The binder covers a mostly helical surface of a heme-degrading domain-containing protein from Paenibacillaceae, where leucines and aromatic rings lie among many charged side chains. It is a 76-residue minibinder that meets this surface with two helices. All structures and effects on binding described here are computed, and none has been measured in a laboratory.

The target sequence is: MSELLNTLLEQEEDLQFDAFLNEDALQLGLTIIELAKAEFQKGIAVHIENDQHPLFTHYMAGTNEGNSYWIKTKKNVVNHFGHSSLYVGESYKAKGTTFKESAGLPESDYQGEGGSFPIIVRGAGKIGTVTVTGLTGEEDHYLAAEGIRRYLNRA

The starting binder is: DDDDDDDDDDSDQPDLNRRRLRSELYRVFFKLMRQKRKIERGNDGGGPSDENEELWRKFFKLFPKFMRLKAELRAQ

Structure prediction before any mutation:
């Protein structure tokens, strides 16, 4: 479905910041947590970092060290490919294969599942990631992207 | 602007209309992607079934709405 891949790329174009400071990461993280509580019945973990260090991390009740594996592996995909981890995973499926079968990257470090989204600053490019885990990949992706959208459109 | 006298329809809040269309688009898109994953899990479980057919039916009920929202947003 090329329209689904196109929409994921359009989402990356739509969801860009003019600037991304430490306070933005705090507020974005809280926005995602509130969204998760409002729309889902399971706890999530959220991790936001710029390219130099973590800026926000929270593990809701019901999450564990398995979620740390998913945070690491999903954000590594975004850092390696420059696109959301859902876009990357779906791009392999659109070719008739999977990320696991064809990417040539170790599963200990890379998982092409939704939930990690690039933090993009106009004029500077990708400067970090926001990563969600605890639900399905597309639900985790939704929380990351919708969190950004709501934060960018705050009154 | 005479055509921007659409002001009576949307000129007071053009940014709000575009933001609302994007919200609707990405909400429907989320539902499509969730449905797609359910279909993929069914295929992993051993190929087509009555459940898989129902999942595809639900997917294709959502798809026309998704395409209309994309078209409306692009026309903005």
């Amino acid at each position: 479905m090329s329209e689904l891949l196109n929409t994921l790329l359009e989402q990356e174009e739509d969801l860009q910041f003019d600037a991304f400071l430490n306070e933005d990461a705090l507020q974005l993280g809280l926005t995602i947590i509130e969204l998760a509580k409002a729309e889902f019945q399971k706890g999530i973990a959220v991790h936001i970092e710029n390219d130099q260090h973590p800026l926000f991390t929270h593990y809701m009740a019901g999450t564990n060290e398995g979620n740390s594996y998913w945070i690491k592996t999903k954000k590594n995909v975004v850092n390696h490919f420059g696109h959301s981890s859902l876009y990357v995973g779906e791009s392999y499926k659109a070719k008739g294969t999977t990320f696991k079968e064809s990417a040539g990257l170790p599963e200990s470090d890379y998982q092409g599942e939704g939930g990690s989204f690039p933090i993009i600053v106009r004029g500077a490019g990708k400067i970090g990631t926001v990563t969600v885990t605890g639900l399905t990949g597309e639900e985790d992706h939704y929380l990351a992207a919708e969190g950004i959208r709501r934060y960018l459109n705050r009154a | 602007d005479d055509d921007d006298d659409d002001d009576d329809d949307d000129s007071d809040q053009p940014d709000l209309n575009r933001r609302r269309l994007r919200s609707e688009l990405y909400r429907v898109f989320f539902k499509l992607m969730r449905q797609k994953r359910k279909i993929e899990r069914g295929n992993d479980g051993g190929g087509p079934s009555d459940e898989n057919e129902e999942l595809w039916r639900k997917f294709f009920k959502l798809f026309p709405k998704f395409m209309r929202l994309k078209a409306e947003l692009r026309a903005q």

Each step edits the parent, meaning the best design so far, and is compared with it. Edited positions always belong to the binder.

What does K36->Y do in the first helix? The variant is predicted to bind far worse. The lysine rests against target L4 and forms a salt bridge with E90, while the tyrosine version finds no reliable placement. Losing the positive charge is a plausible cause.

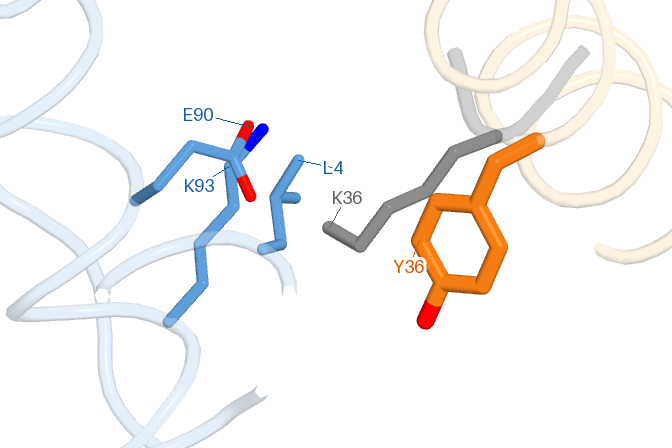
K36->Y near target L4, E90 and K93, with the old side chain gray, the new one orange and target residues blue. These views use one predicted model apiece and draw its polar contacts as dashes; only those that persist from model to model count as bonds in the text.

How does R27->K/K70->R, with an edit in each helix, fare? Predicted binding is about the same, and the parent stays. K27 gives up the arginine's links to target E39 and Y142. R70 keeps the bonds to target T7 and E10, but loses the hydrogen bond to N6 and the salt bridge to E3. The lost interactions seem dispensable, unless the edits offset each other.

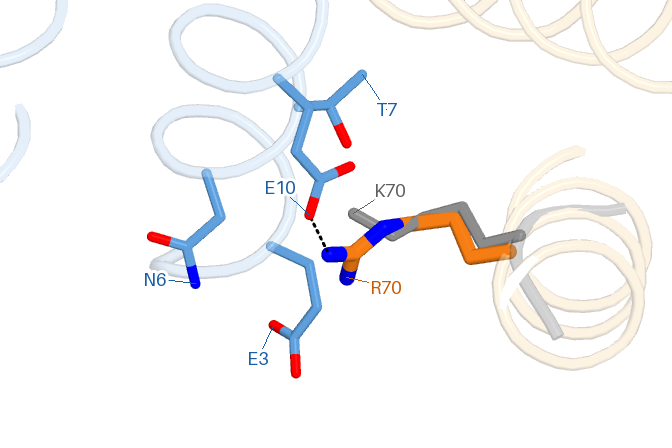
K70->R beside target E3, N6, T7 and E10.

What follows from S23->A in the first helix? This design is predicted to bind much worse. The serine hydrogen-bonds to target R149, which alanine's methyl group cannot do, and the modelled placement becomes uncertain. The missing bond may matter in this parent.

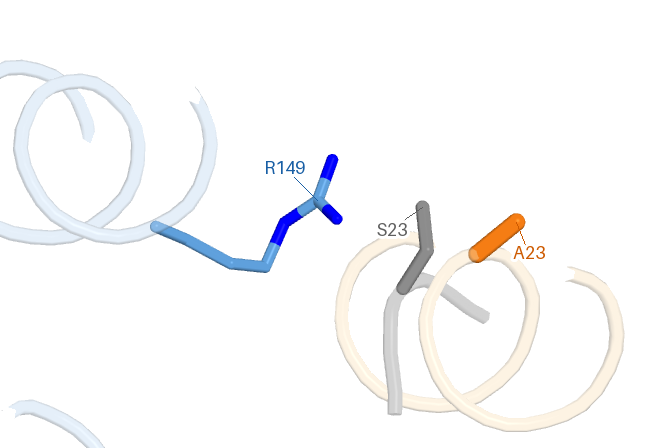
S23->A beside target R149.

How does E40->D affect the first helix? The model predicts far worse binding. The glutamate pairs with target K93 while lying near the like-charged E90, and no dependable complex emerges with aspartate. Since the charge is unchanged, side-chain length or helix stability may be responsible.

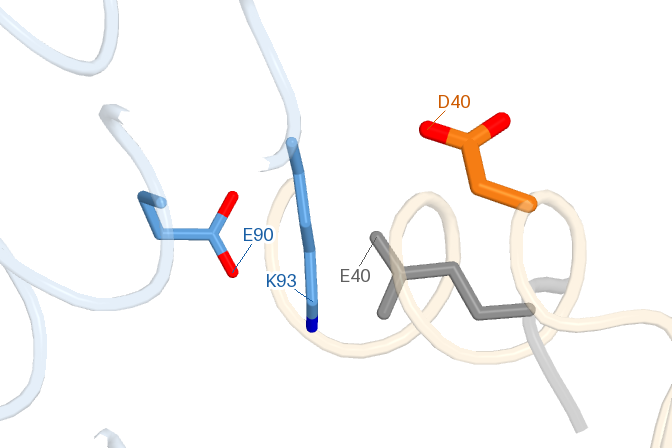
E40->D near target E90 and K93, with the variant laid onto the parent's pose.

What about M67->R in the second helix? It is predicted to bind better and becomes the parent. Methionine only leans against target E3, whereas arginine keeps that contact and adds a salt bridge. A long, positive side chain appears to suit this acidic spot.

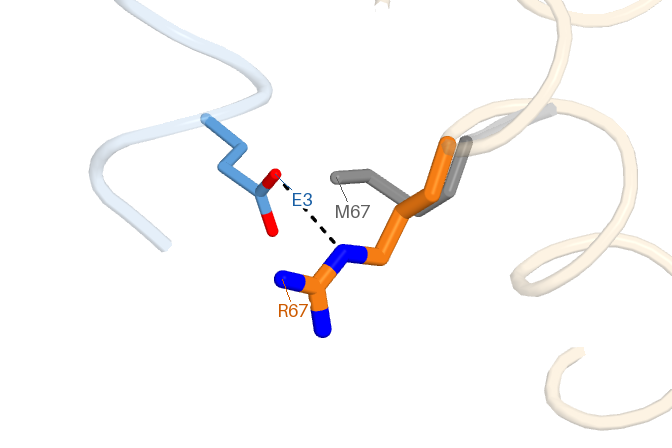
M67->R beside target E3.

Where does Y26->R/K70->R lead? The pair is predicted to bind far worse. In the first helix, Y26 lies against target T7 and Q11 and hydrogen-bonds to D14 and the Q11 backbone, while K70 bonds to T7 and E10. The variant cannot be placed with confidence. R70 was tolerated earlier, so suspicion falls on losing the tyrosine, though that edit is not tested alone.

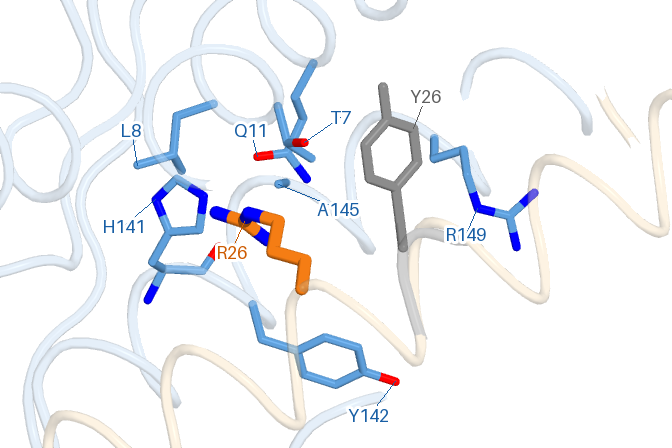
Y26->R near target T7, Q11, Y142 and R149, with the variant laid onto the parent's pose.

What happens with Y26->H/F63->H? Much worse binding is predicted. F63, in the second helix, only grazes target E3 and L4, while Y26 is closely engaged with T7, Q11 and D14. The histidine variant has no trustworthy position on the target. Smaller, more polar rings may fit poorly, but either edit could be the cause.

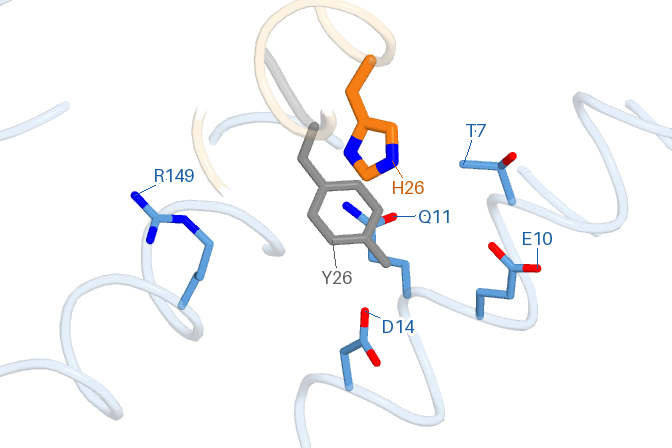
Y26->H near target T7, Q11 and D14, with the variant laid onto the parent's pose.

How does the charge reversal K70->E turn out? The design is predicted to bind far worse. The lysine's bonds to target T7 and E10 give way to an uncertain complex. Glutamate would face both E3 and E10, so repulsion is a likely explanation.

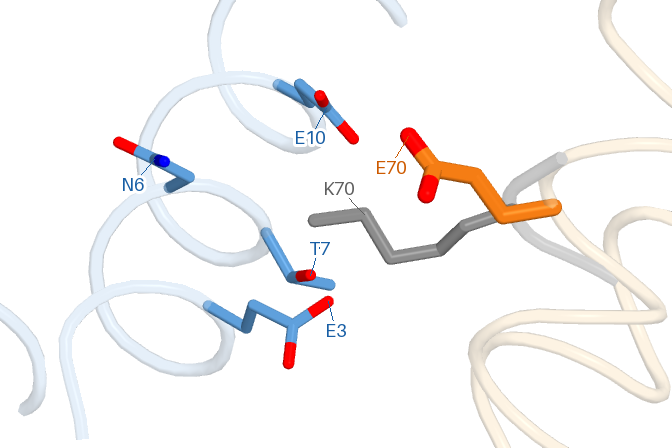
K70->E near target E3, N6, T7 and E10, with the variant laid onto the parent's pose.

What comes of F63->W/F66->L in the second helix? Together they are predicted to bind much worse. W63 now presses against target E3, L4 and T7, the patch F66 used to cover, while L66 only brushes T7. Farther away, binder R27 loses its bonds to target E39 and Y142. Moving the bulk along the helix may unsettle the whole fit.

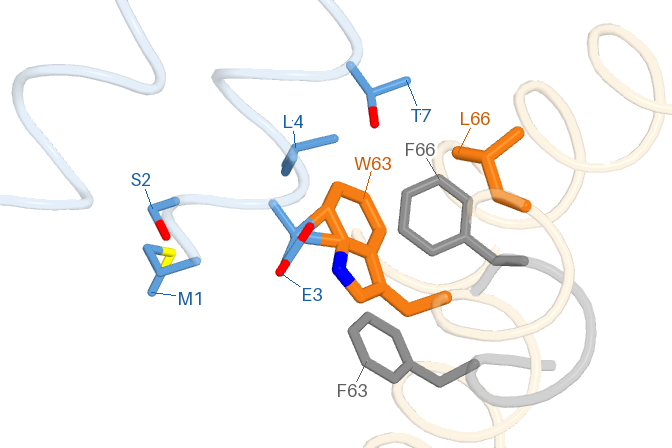
F63->W/F66->L near target M1, E3, L4 and T7.

And R27->Y/R34->V, both in the first helix? This pair is predicted to bind better, and both edits carry forward. Y27 lies against target Y142, without the arginine's hydrogen bond there or its salt bridge to E39. V34 scarcely reaches target E138, which R34 rested against. Contact between the aromatic rings may help, but neither edit can be credited alone.

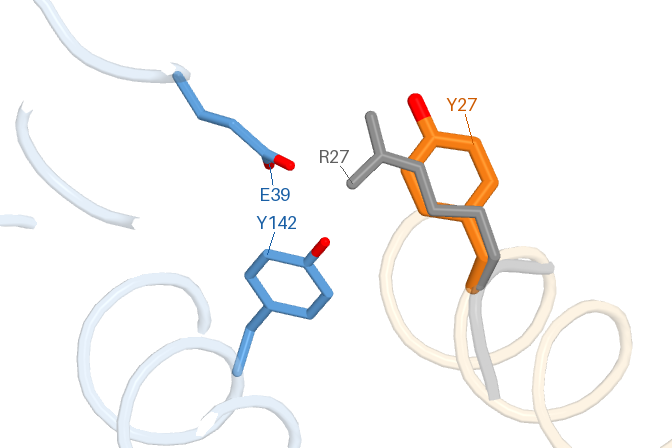
R27->Y near target E39 and Y142.

What is the effect of E40->D/K70->H? The result is predicted to bind far worse. D40 keeps the salt bridge to target K93 but no longer lies snugly against it. H70 gives up T7 and E10 for D14, and the binder shifts, pulling its Y26 off target T7. Both edits may contribute, although E40->D was already harmful in an earlier parent.

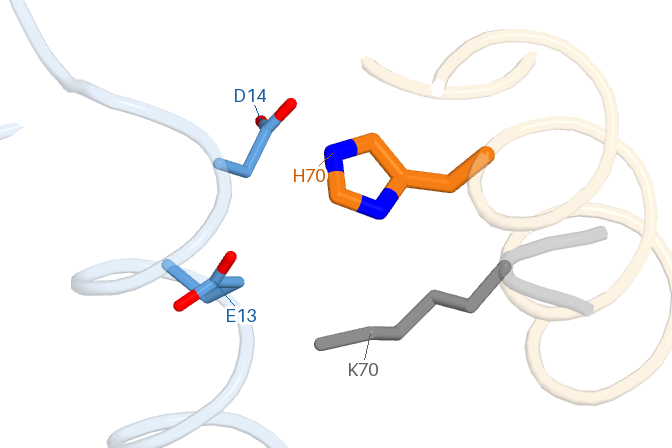
K70->H near target E13 and D14, with the old binder laid onto the new pose.

How does D1->S/K58->E compare? No real change in binding is predicted, so the parent is kept. Position 1 is in a loop and position 58 in the second helix. Neither holds a lasting contact with the target before or after, which probably explains the tolerance.

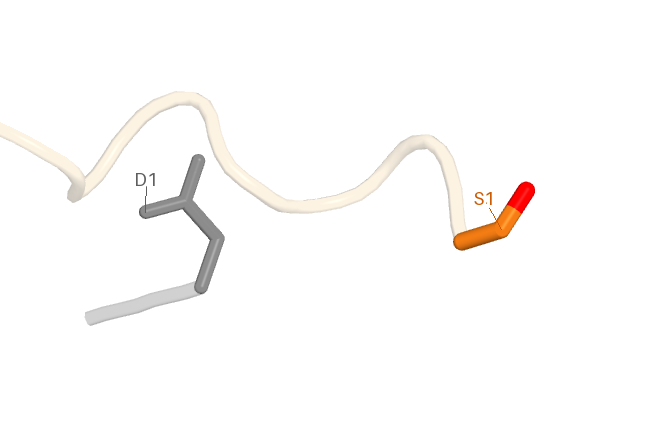
D1->S, with the old binder laid onto the new pose and no target residue near enough to draw.

What does K36->H bring? Predicted binding is far worse. Histidine touches target L4 and M1, but the salt bridge to E90 disappears. As with tyrosine, a largely uncharged ring seems a poor substitute for lysine, even though it removes a like charge near target K93.

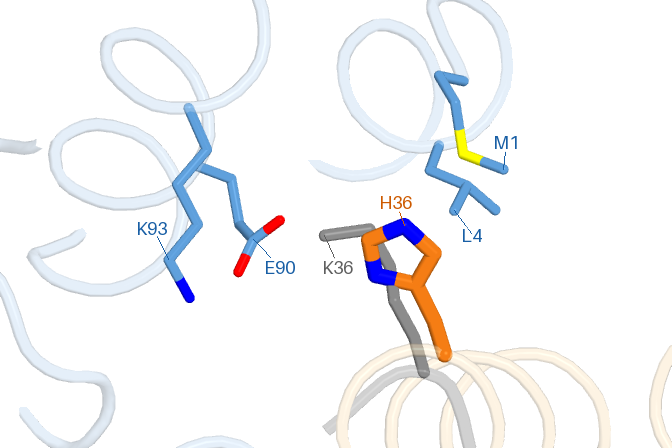
K36->H among target M1, L4, E90 and K93.

How does M33->L play out in the first helix? It is predicted to bind worse. Methionine reaches target L4, L86, E90 and E138, whereas leucine retains only E138. The shorter, branched chain apparently cannot span this site, despite being hydrophobic too.

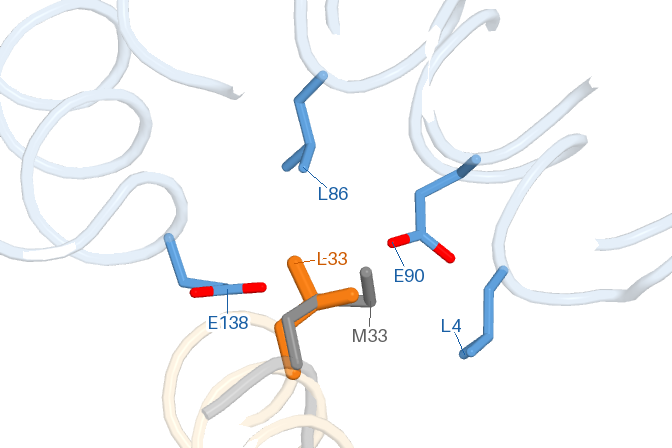
M33->L among target L4, L86, E90 and E138.

What about F29->L, one turn away? Here the prediction is for much worse binding. The phenylalanine covers target L4, T7 and L8, but leucine loses L4. Binder K36 and F66 also leave L4, as L32 and W56 move against it. The large ring may be what seats both helices on this patch.

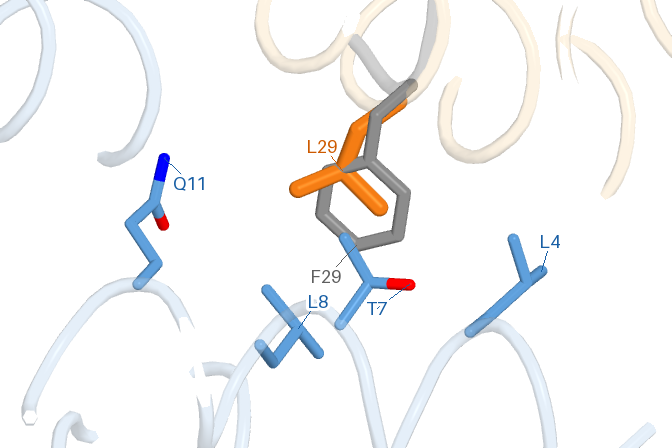
F29->L near target L4, T7, L8 and Q11.

What does S23->A do in the current parent? It is predicted to bind about as well, and is not adopted. The hydrogen bond to target R149 dwindles to a faint touch. The same edit was very costly before the changes at binder positions 27, 34 and 67, so the bond's importance may depend on context. The contacts do not explain the difference.

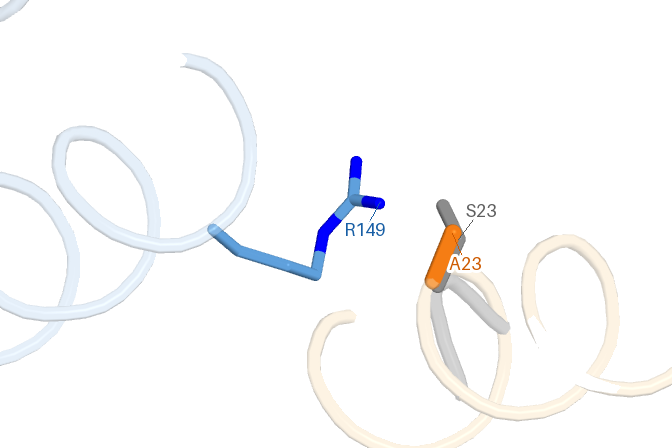
S23->A next to target R149.

How does F29->L/R67->K fare? It is predicted to bind far worse. L29 keeps only target T7, losing L4 and L8, and K67 pairs with target E10 instead of E3. F29->L was similarly damaging alone, so lysine's own effect remains unclear.

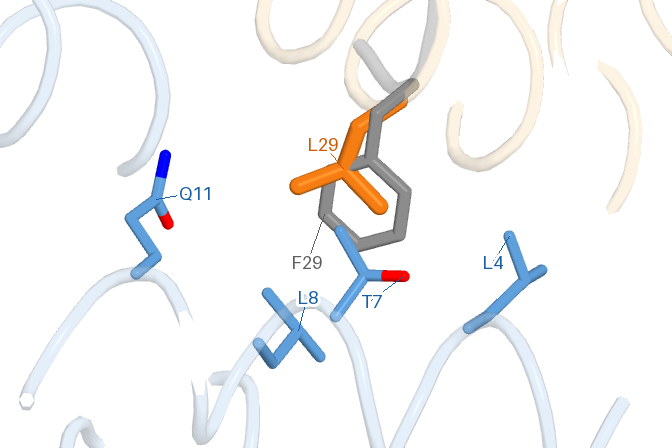
F29->L beside target L4, T7, L8 and Q11.

The best design overall carries R27->Y/R34->V/M67->R. It is predicted to bind better than the start, with a confidently modelled interface.

Its sequence is: DDDDDDDDDDSDQPDLNRRRLRSELYYVFFKLMVQKRKIERGNDGGGPSDENEELWRKFFKLFPKFRRLKAELRAQ

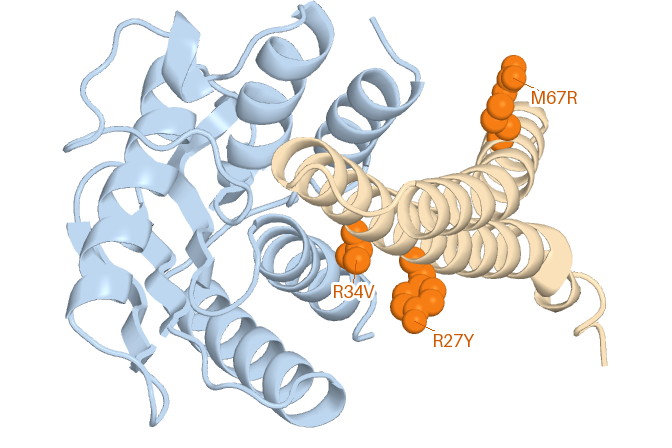
The final complex, with the target pale blue, the binder pale orange and side chains that differ from the start as orange spheres.

The predictions favor large hydrophobic side chains around target L4, T7 and L8: phenylalanine at binder 29, methionine at 33 and, on evidence from paired edits, phenylalanine at 66 and tyrosine at 26. Binder Y27 and F30 meet target Y142, although F30 is untested and Y27 arrives together with V34.

Around these contacts, the predictions favor long side chains of complementary charge: lysine at binder 36 for target E90, glutamate at 40 for K93, arginine at 67 for E3, and lysine or arginine at 70 for E10. Binder R22, R37 and R74 also form salt bridges but are never varied. Serine is the safer choice at 23, while positions 1 and 58 appear tolerant. The changes to avoid are leucine at 29 or 33, tyrosine or histidine at 36, aspartate at 40 and a negative charge at 70.